Q: The target is the bacterial ribonuclease VapC, with this sequence: MRLLDVNVLVALAWPNHIHHRRADAWFRSIRQTGWATCPVTESGFVRISSNAKALDDALMPQEARVLLRRVRDMPGHVFWSDDVSPAAPRESASAESAFAKVVGYRQFTDAHLLTLAMDRGGRLATFDEGVAQLTPPGASDAVEVIP

The starting minibinder is: SRAEARKRLAEVLAKAADKKTVERLERILREKFDPAELFRELQELYRKEGKERTIEIIRLLMEIYPDNPEVVAVLFSAFIEIEYIGD

The predicted pose of the binder on its target:
Amino acid sequence: MRLLDVNVLVALAWPNHIHHRRADAWFRSIRQTGWATCPVTESGFVRISSNAKALDDALMPQEARVLLRRVRDMPGHVFWSDDVSPAAPRESASAESAFAKVVGYRQFTDAHLLTLAMDRGGRLATFDEGVAQLTPPGASDAVEVIP
Amino acid sequence: SRAEARKRLAEVLAKAADKKTVERLERILREKFDPAELFRELQELYRKEGKERTIEIIRLLMEIYPDNPEVVAVLFSAFIEIEYIGD
Repeated sequence: MRLLDVNVLVALAWPNHIHHRRADAWFRSIRQTGWATCPVTESGFVRISSNAKALDDALMPQEARVLLRRVRDMPGHVFWSDDVSPAAPRESASAESAFAKVVGYRQFTDAHLLTLAMDRGGRLATFDEGVAQLTPPGASDAVEVIP
Repeated sequence: SRAEARKRLAEVLAKAADKKTVERLERILREKFDPAELFRELQELYRKEGKERTIEIIRLLMEIYPDNPEVVAVLFSAFIEIEYIGD
């Protein structure tokens, strides 16, 4: 089961996205195993989808909400509730959590999503190879970088 | 460019086997746009012409009408339906 980060969701939903064909090919190979969204990724999706600085064909906010509903209708979708906190103590059998690997303020969302995916026994799917730097020892397969 | 997309769209539509669906689509886009009617015609085009051609038409329409939010919203809904749900 994979948690899809925001950029993967956008790439799937925007047919003219530069990474659309990569996302589509990969998604078809994995969707039978189930895939997830969570409050952070769904909020990020509607924010990016309605941001004219991010997308030439950005939607009005209410239209972005409708598009999210259609994305949630795609086969294999599961919604994950989210109880992850960056203040939570380490409880992993490994010596460190993904939050312990954060060195810059821009990595906190990635660490959050990675922690949620690991807590659910799944993987975080992303285009960003740099997210793998957040994996705790013994969890090298917790980040799936889309080829 | 928009001009290249319009030329490409004209080429794709000229090859369509179901001319009645093409004529209805062209009318919808030319007249006062009705989102529900456009969605239905894209679904009909999918049924008659197949996924690949219909997705190409959707992509081209997104390039031609990027500044019309209602058209763009219908095109995204049709794209998700055809590409992922109808499989």

A: Every structure and every effect on binding here is a computed prediction, presumably a reasonable guess, but not a measurement.

Q: In the first round, how does the binder mutation Ala73Asp affect the predicted favourability of binding?

A: It goes down. The mutation puts a negative charge in place of a small nonpolar side chain in the binder's fifth helix. Neither version settles into a reliable position on the target, so contacts cannot explain the drop. The starting sequence remains the working design.

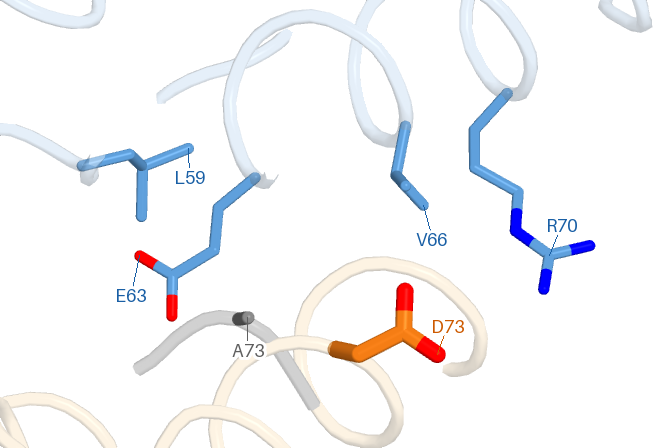
Ala73Asp, with the old side chain in gray, the new one in orange, and target Leu59, Glu63, Val66 and Arg70 in blue. Only one of the repeated predictions is pictured each time, with dashes for its possible hydrogen bonds; the discussion ignores those that don't recur across predictions.

Q: Before I put Pro69Ile+Tyr84Pro on the order sheet, does it hurt binding?

A: Yes, binding is predicted to suffer, and the pair is dropped. Both positions are in the fifth helix, which proline at 84 could distort. With no dependable pose before or after, though, neither mutation can be singled out.

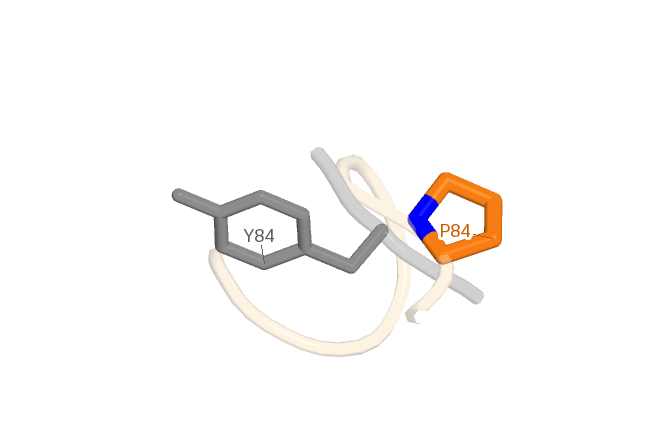
Tyr84Pro, with the old binder laid onto the new pose and no target residue near enough to draw.

Q: Say whether Pro69Asn hurts or helps.

A: Neither: predicted binding is about the same. A flexible polar residue replaces proline near the start of that helix, but the binder's placement stays uncertain. The working design is unchanged.

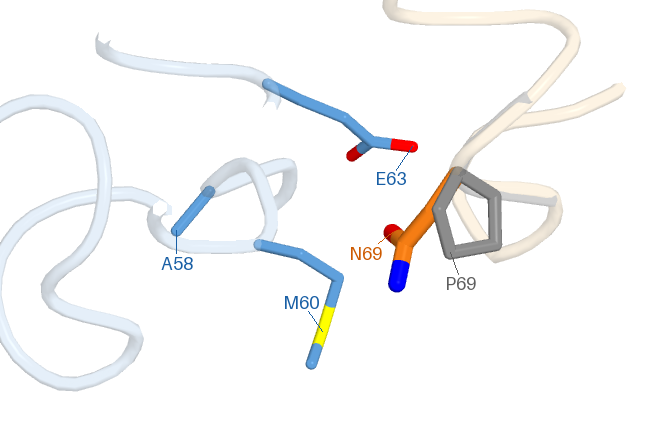
Pro69Asn beside target Ala58, Met60 and Glu63.

Q: What does Glu70Ser+Phe76Ala+Ser77Leu do to the favourability of binding?

A: It is predicted to go up, and a credible pose appears. Along the binder's fifth helix, Leu77 lies against target Val66, Leu67 and Arg70, Ala76 rests on target Leu67, and Ser70 just grazes target Glu63.

Leucine plausibly suits this greasy patch better than serine, alanine may let the helix sit closer, and losing Glu70 may ease repulsion from the target's glutamate. The credit is shared, and all three mutations enter the working design.

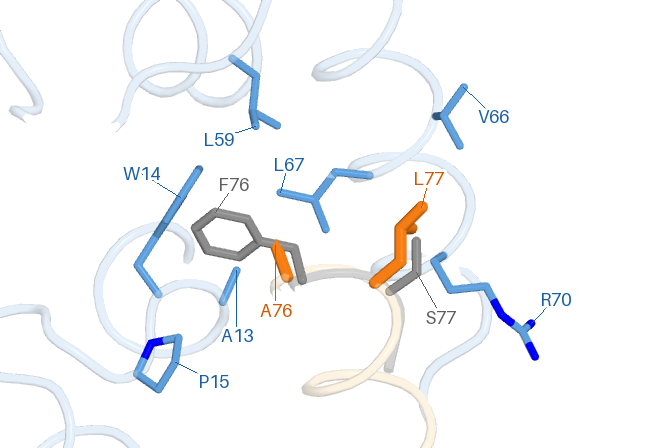
Phe76Ala and Ser77Leu near target Ala13, Trp14, Pro15, Val66, Leu67 and Arg70.

Q: Would ordering Arg59Tyr+Phe79Trp+Tyr84Phe cost me any binding?

A: Yes, a great deal in the prediction, and the pose becomes unreliable. In the working design, Arg59 in the fourth helix touches target Pro15 and makes a backbone hydrogen bond with Asn16, despite lying near the target's positive Arg21. Binder Phe79 nestles against target Ala13, Pro15 and His20. Binder Tyr84 contacts target Leu12, Phe27 and Met74 and hydrogen-bonds to Asp24.

Tryptophan may be too bulky, and phenylalanine lacks tyrosine's hydroxyl, but the effects cannot be separated. None is kept.

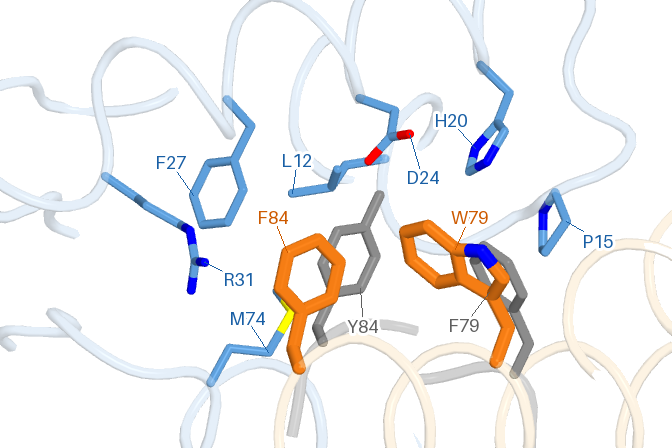
Tyr84Phe and Phe79Trp among target Leu12, Pro15, His20, Asp24, Phe27 and Met74.

Q: Does Glu63Lys help or hurt?

A: It helps, according to the prediction. Glu63, in the binder's fourth helix, only brushed target Asn16, whereas lysine settles against it. Binder Pro66, in the following loop, also gains contact with target Asp57. The longer side chain may reach better, and shedding a negative charge may suit the approach to that aspartate. Lys63 is carried forward.

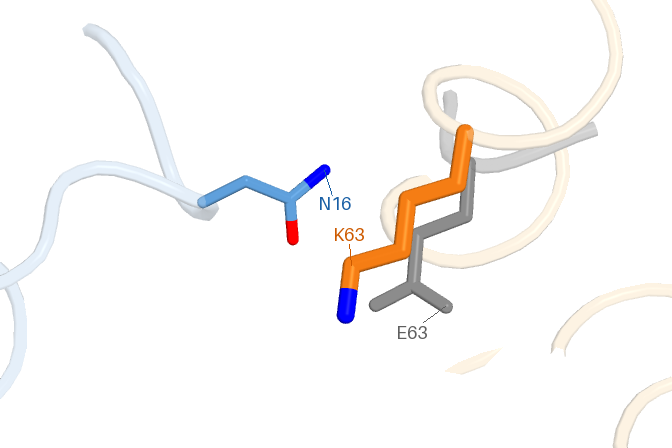
Glu63Lys next to target Asn16.

Q: How is binding affected by Lys51Trp+Glu81Gln?

A: Its predicted favourability falls sharply, with no trustworthy pose left. Binder Lys51, in the fourth helix, sat near the like charge of target Arg28, while binder Glu81 formed a salt bridge with target Arg70. Neutral glutamine cannot keep that charge pairing, but the large tryptophan could also be responsible. Both are discarded.

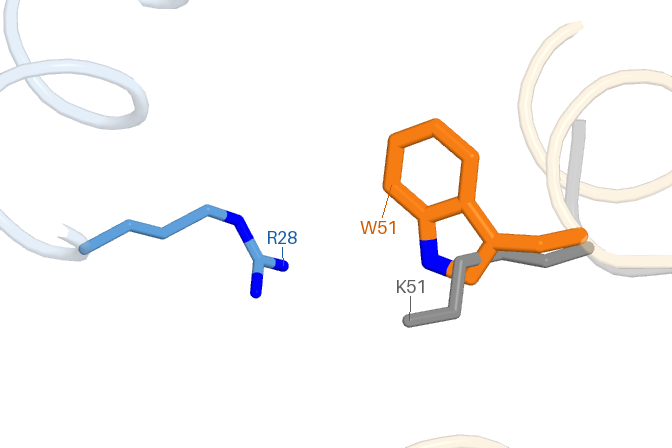
Lys51Trp near target Arg28, with the variant laid onto the earlier design's pose.

Q: Before Leu77Met+Glu83Asp+Ile85Leu goes on the order sheet, does it harm binding?

A: Yes, the predicted loss is large, and the binder no longer docks convincingly. In the working design, Leu77 covers target Val66, Leu67 and Arg70, Glu83 makes a salt bridge and a backbone hydrogen bond with target Arg28, and Ile85 leans on target Asp73 and Met74. Each swap preserves chemical character but alters length or branching, which suggests that shape matters somewhere along this helix. The set is dropped.

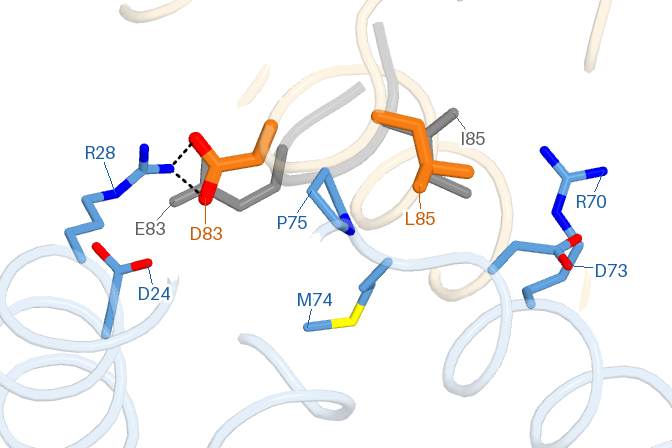
Ile85Leu and Glu83Asp near target Asp24, Arg28, Arg70, Asp73 and Met74.

Q: Say whether Lys51Tyr hurts or helps.

A: It hurts badly in the prediction. The charge clash with target Arg28 is gone, but tyrosine finds no lasting partner on the target, and binder Lys63 loses its contact with target Asn16. These changes hardly explain so large a drop. Both aromatic residues tried here appear in much poorer designs, so a bulky ring may disturb the binder itself. Lys51 stays.

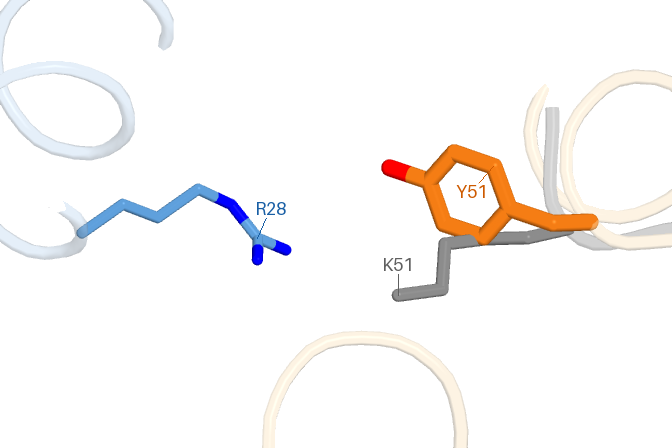
Lys51Tyr beside target Arg28.

Q: Which way does the favourability of binding move with Arg59Tyr+Glu81Asp?

A: Steeply down, as modelled. Binder Tyr59 still touches target Pro15 and adds packing and a hydrogen bond with His20, but lacks arginine's backbone bond with Asn16. Binder Asp81 keeps the salt bridge to target Arg70.

Elsewhere, binder Met62 and Ile80 gain contacts with target Asn16 and Leu67, respectively, while binder Lys63, Pro66 and Pro69 lose theirs with target Asn16, Asp57 and Met60. The binder seems to shift away from the target's loops, and either mutation could be the cause. Neither is retained.

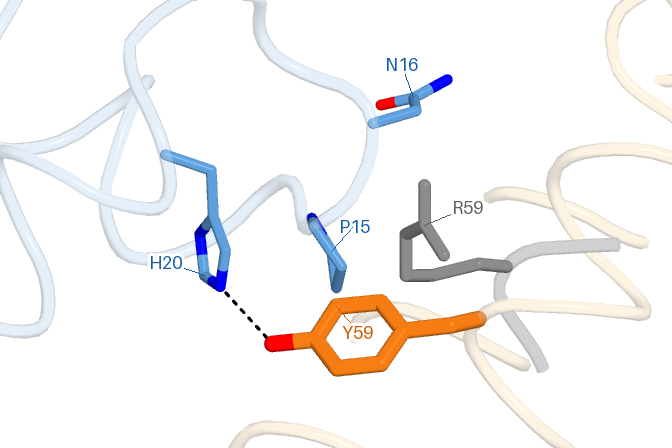
Arg59Tyr with target Pro15, Asn16 and His20.

Q: If I order Arg59His+Ile85Ser, does binding suffer?

A: Yes, severely by this prediction, and no clear pose survives. Histidine has less reach than the arginine that met target Pro15 and Asn16. Serine offers little of the nonpolar surface that isoleucine laid against target Asp73 and Met74. Either loss could matter, and the working design stands.

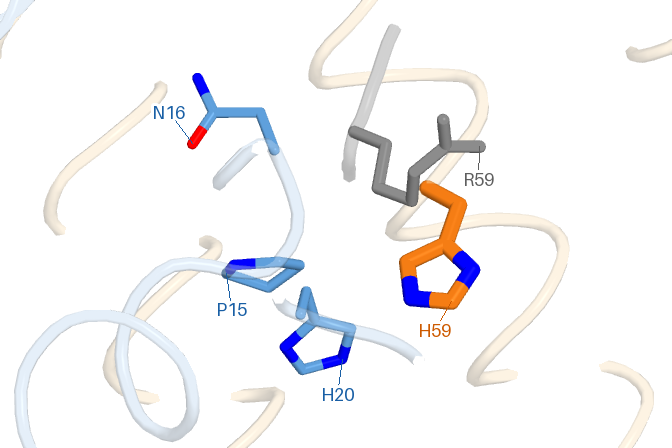
Arg59His near target Pro15, Asn16 and His20.

Q: Is Glu83Arg a help or a hindrance?

A: A predicted help. Near the end of the binder's fifth helix, Glu83 paired with target Arg28 but sat close to the negative Asp24. Arginine reverses this, forming a salt bridge with Asp24 while lying near the positive Arg28. Binder Lys51 also leaves the vicinity of target Arg28, and binder Tyr84 loses a hydrogen bond to the backbone of target Leu12.

Pairing with Asp24 appears to be the better bargain, though the contacts alone do not show why. Arg83 joins the working design.

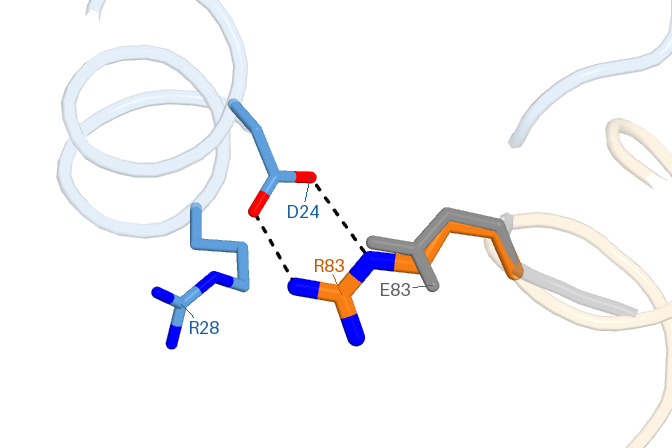
Glu83Arg with target Asp24 and Arg28.

Q: How does Asp67Glu+Pro69Phe+Ile85Arg change the favourability of binding?

A: It drops heavily in the prediction, and the binder adopts a different pose. Its loop residue 67, formerly just within reach of target Asp56, now meets target Arg31 through packing and a backbone hydrogen bond. Binder residue 69 leaves target Met60 for Leu12, Ala13, Phe27, Trp35, Val71 and Met74. Binder Arg85 holds nothing consistently, where isoleucine touched target Arg70, Asp73 and Met74.

Phe69 appears to take over the hydrophobic patch that binder Tyr84 used, but a well-buried residue does not guarantee a better interface overall. The mutations are not kept.

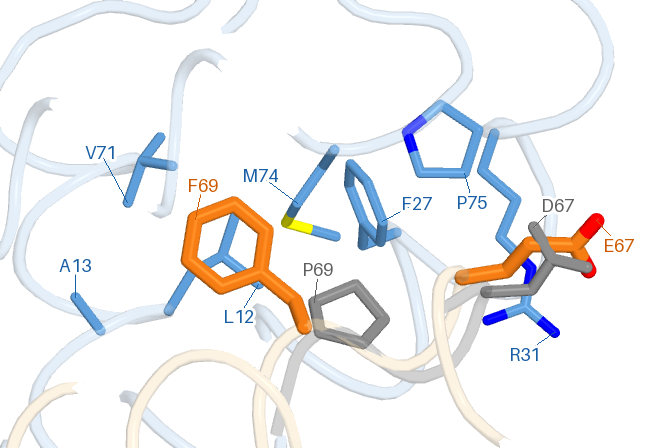
Pro69Phe and Asp67Glu near target Leu12, Phe27, Arg31, Val71 and Met74, with the old binder laid onto the new pose.

Q: Before I list Tyr84Ile for ordering, does it hurt binding?

A: Yes, predicted binding is far worse, and the pose becomes uncertain. Tyrosine sets its ring against target Leu12, Phe27 and Met74 while hydrogen-bonding to Asp24. Isoleucine is hydrophobic too, but shorter and without a hydroxyl, so it probably cannot serve both parts of this site. Tyr84 is retained.

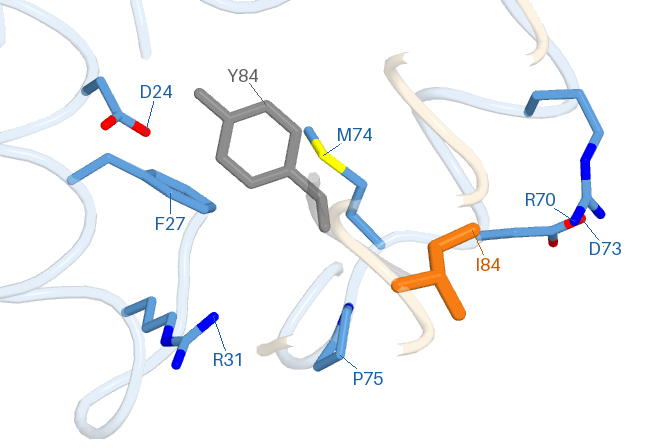
Tyr84Ile near target Asp24, Phe27, Arg31 and Met74.

Q: Say whether Pro66Lys+Arg83Ile+Ile85Thr helps or hurts.

A: It is predicted to hurt. Binder Lys66 touches target Asp56 as well as the Asp57 that proline reached. However, Ile83 gives up the salt bridge to target Asp24 and finds no stable replacement, while Thr85 only skims target Asp73, Met74 and Pro75. Binder Lys51 again nears target Arg28, and binder Tyr84 gains a backbone hydrogen bond with target Arg31. The losses at the helix end probably outweigh the gains, and the set is dropped.

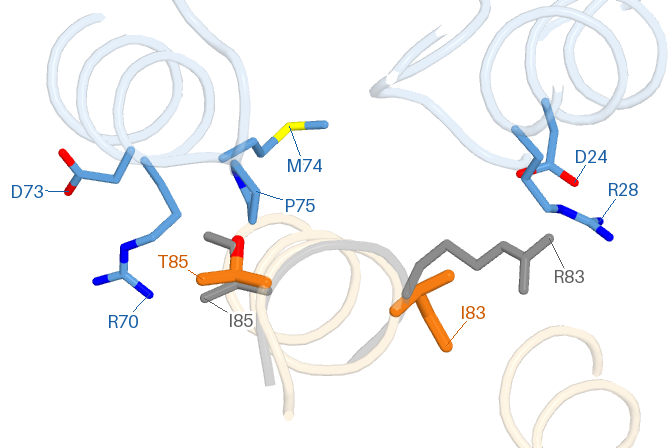
Ile85Thr and Arg83Ile near target Asp24, Arg28, Asp73, Met74 and Pro75.

Q: How is the thermodynamic favourability of binding affected by Lys51Glu+Ala73Leu?

A: It is predicted to rise. Binder Ala73 reached only target Glu63, whereas leucine extends to target Leu59 and Val66 too, although binder Ile80 loses contact with target Val71. Position 51 has no persistent target contact before or after.

Fuller hydrophobic packing at 73 is the likelier explanation, and fits the earlier setback with aspartate there, but a contribution from Glu51 cannot be excluded. Both go into the working design.

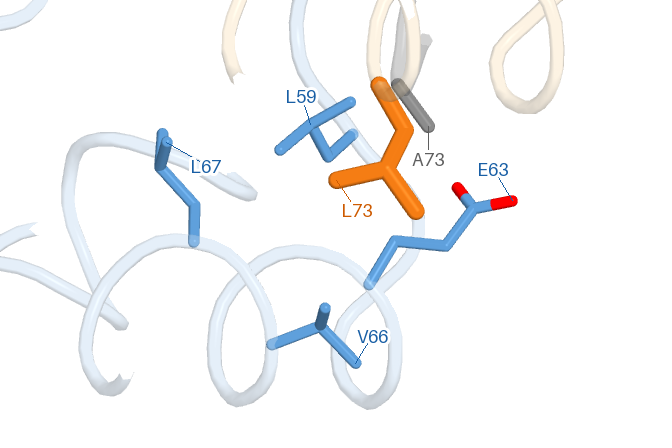
Ala73Leu against target Leu59, Glu63, Val66 and Leu67.

Q: Would Tyr84Ile hurt binding if ordered on this updated design?

A: Yes, the prediction is again far worse, with no dependable pose. Tyr84 still links the target's hydrophobic Leu12, Phe27 and Met74 with its polar Asp24, and the added packing at binder position 73 apparently cannot make up for its loss. The tyrosine stays.

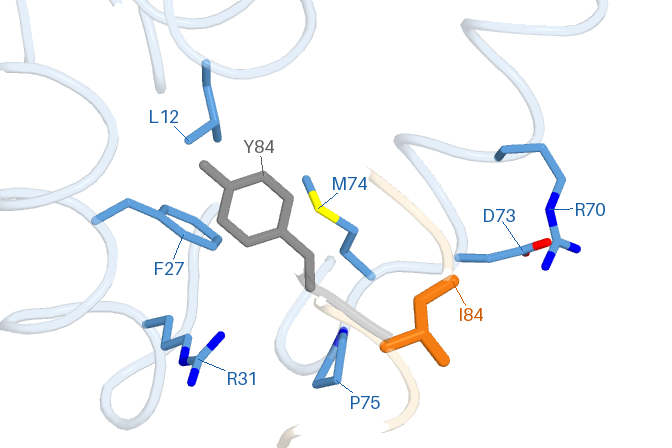
Tyr84Ile near target Leu12, Phe27, Arg31 and Met74.

Q: Which design is best overall?

A: The one carrying Lys51Glu+Glu63Lys+Glu70Ser+Ala73Leu+Phe76Ala+Ser77Leu+Glu83Arg. It is predicted to bind far better than the start, and its modelled interface is well defined.

Its sequence is: SRAEARKRLAEVLAKAADKKTVERLERILREKFDPAELFRELQELYRKEGEERTIEIIRLLMKIYPDNPSVVLVLALAFIEIRYIGD

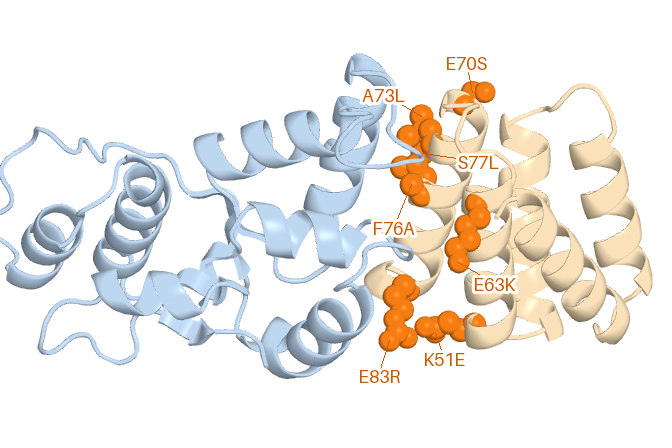
The whole final complex, with the target pale blue, the binder pale orange and side chains that differ from the start as orange spheres.

Q: What does this target want from a binder?

A: The predictions favor a helix with a closely fitted nonpolar face. On the binder, that means leucines at 73 and 77 over the target's patch around Val66, a small Ala76 against target Leu67, Phe79 by target Pro15 and His20, and isoleucines at 80 and 85 against target Arg70 and Met74. The clearest single requirement is Tyr84, with a ring for target Leu12, Phe27 and Met74 and a hydrogen bond to Asp24.

Around that face, they favor binder Arg83 paired with target Asp24 and binder Glu81 with target Arg70. Long, positive side chains at binder positions 59 and 63 lie along the target's Pro15–Asn16 loop, while binder Pro66, Pro69 and Val72 meet its loop around Asp57 to Met60.

They argue against aspartate at binder position 73, isoleucine at 84 and aromatic rings at 51. Replacing Arg59, Glu81 or Ile85 also looks risky, although those positions only ever changed alongside other mutations.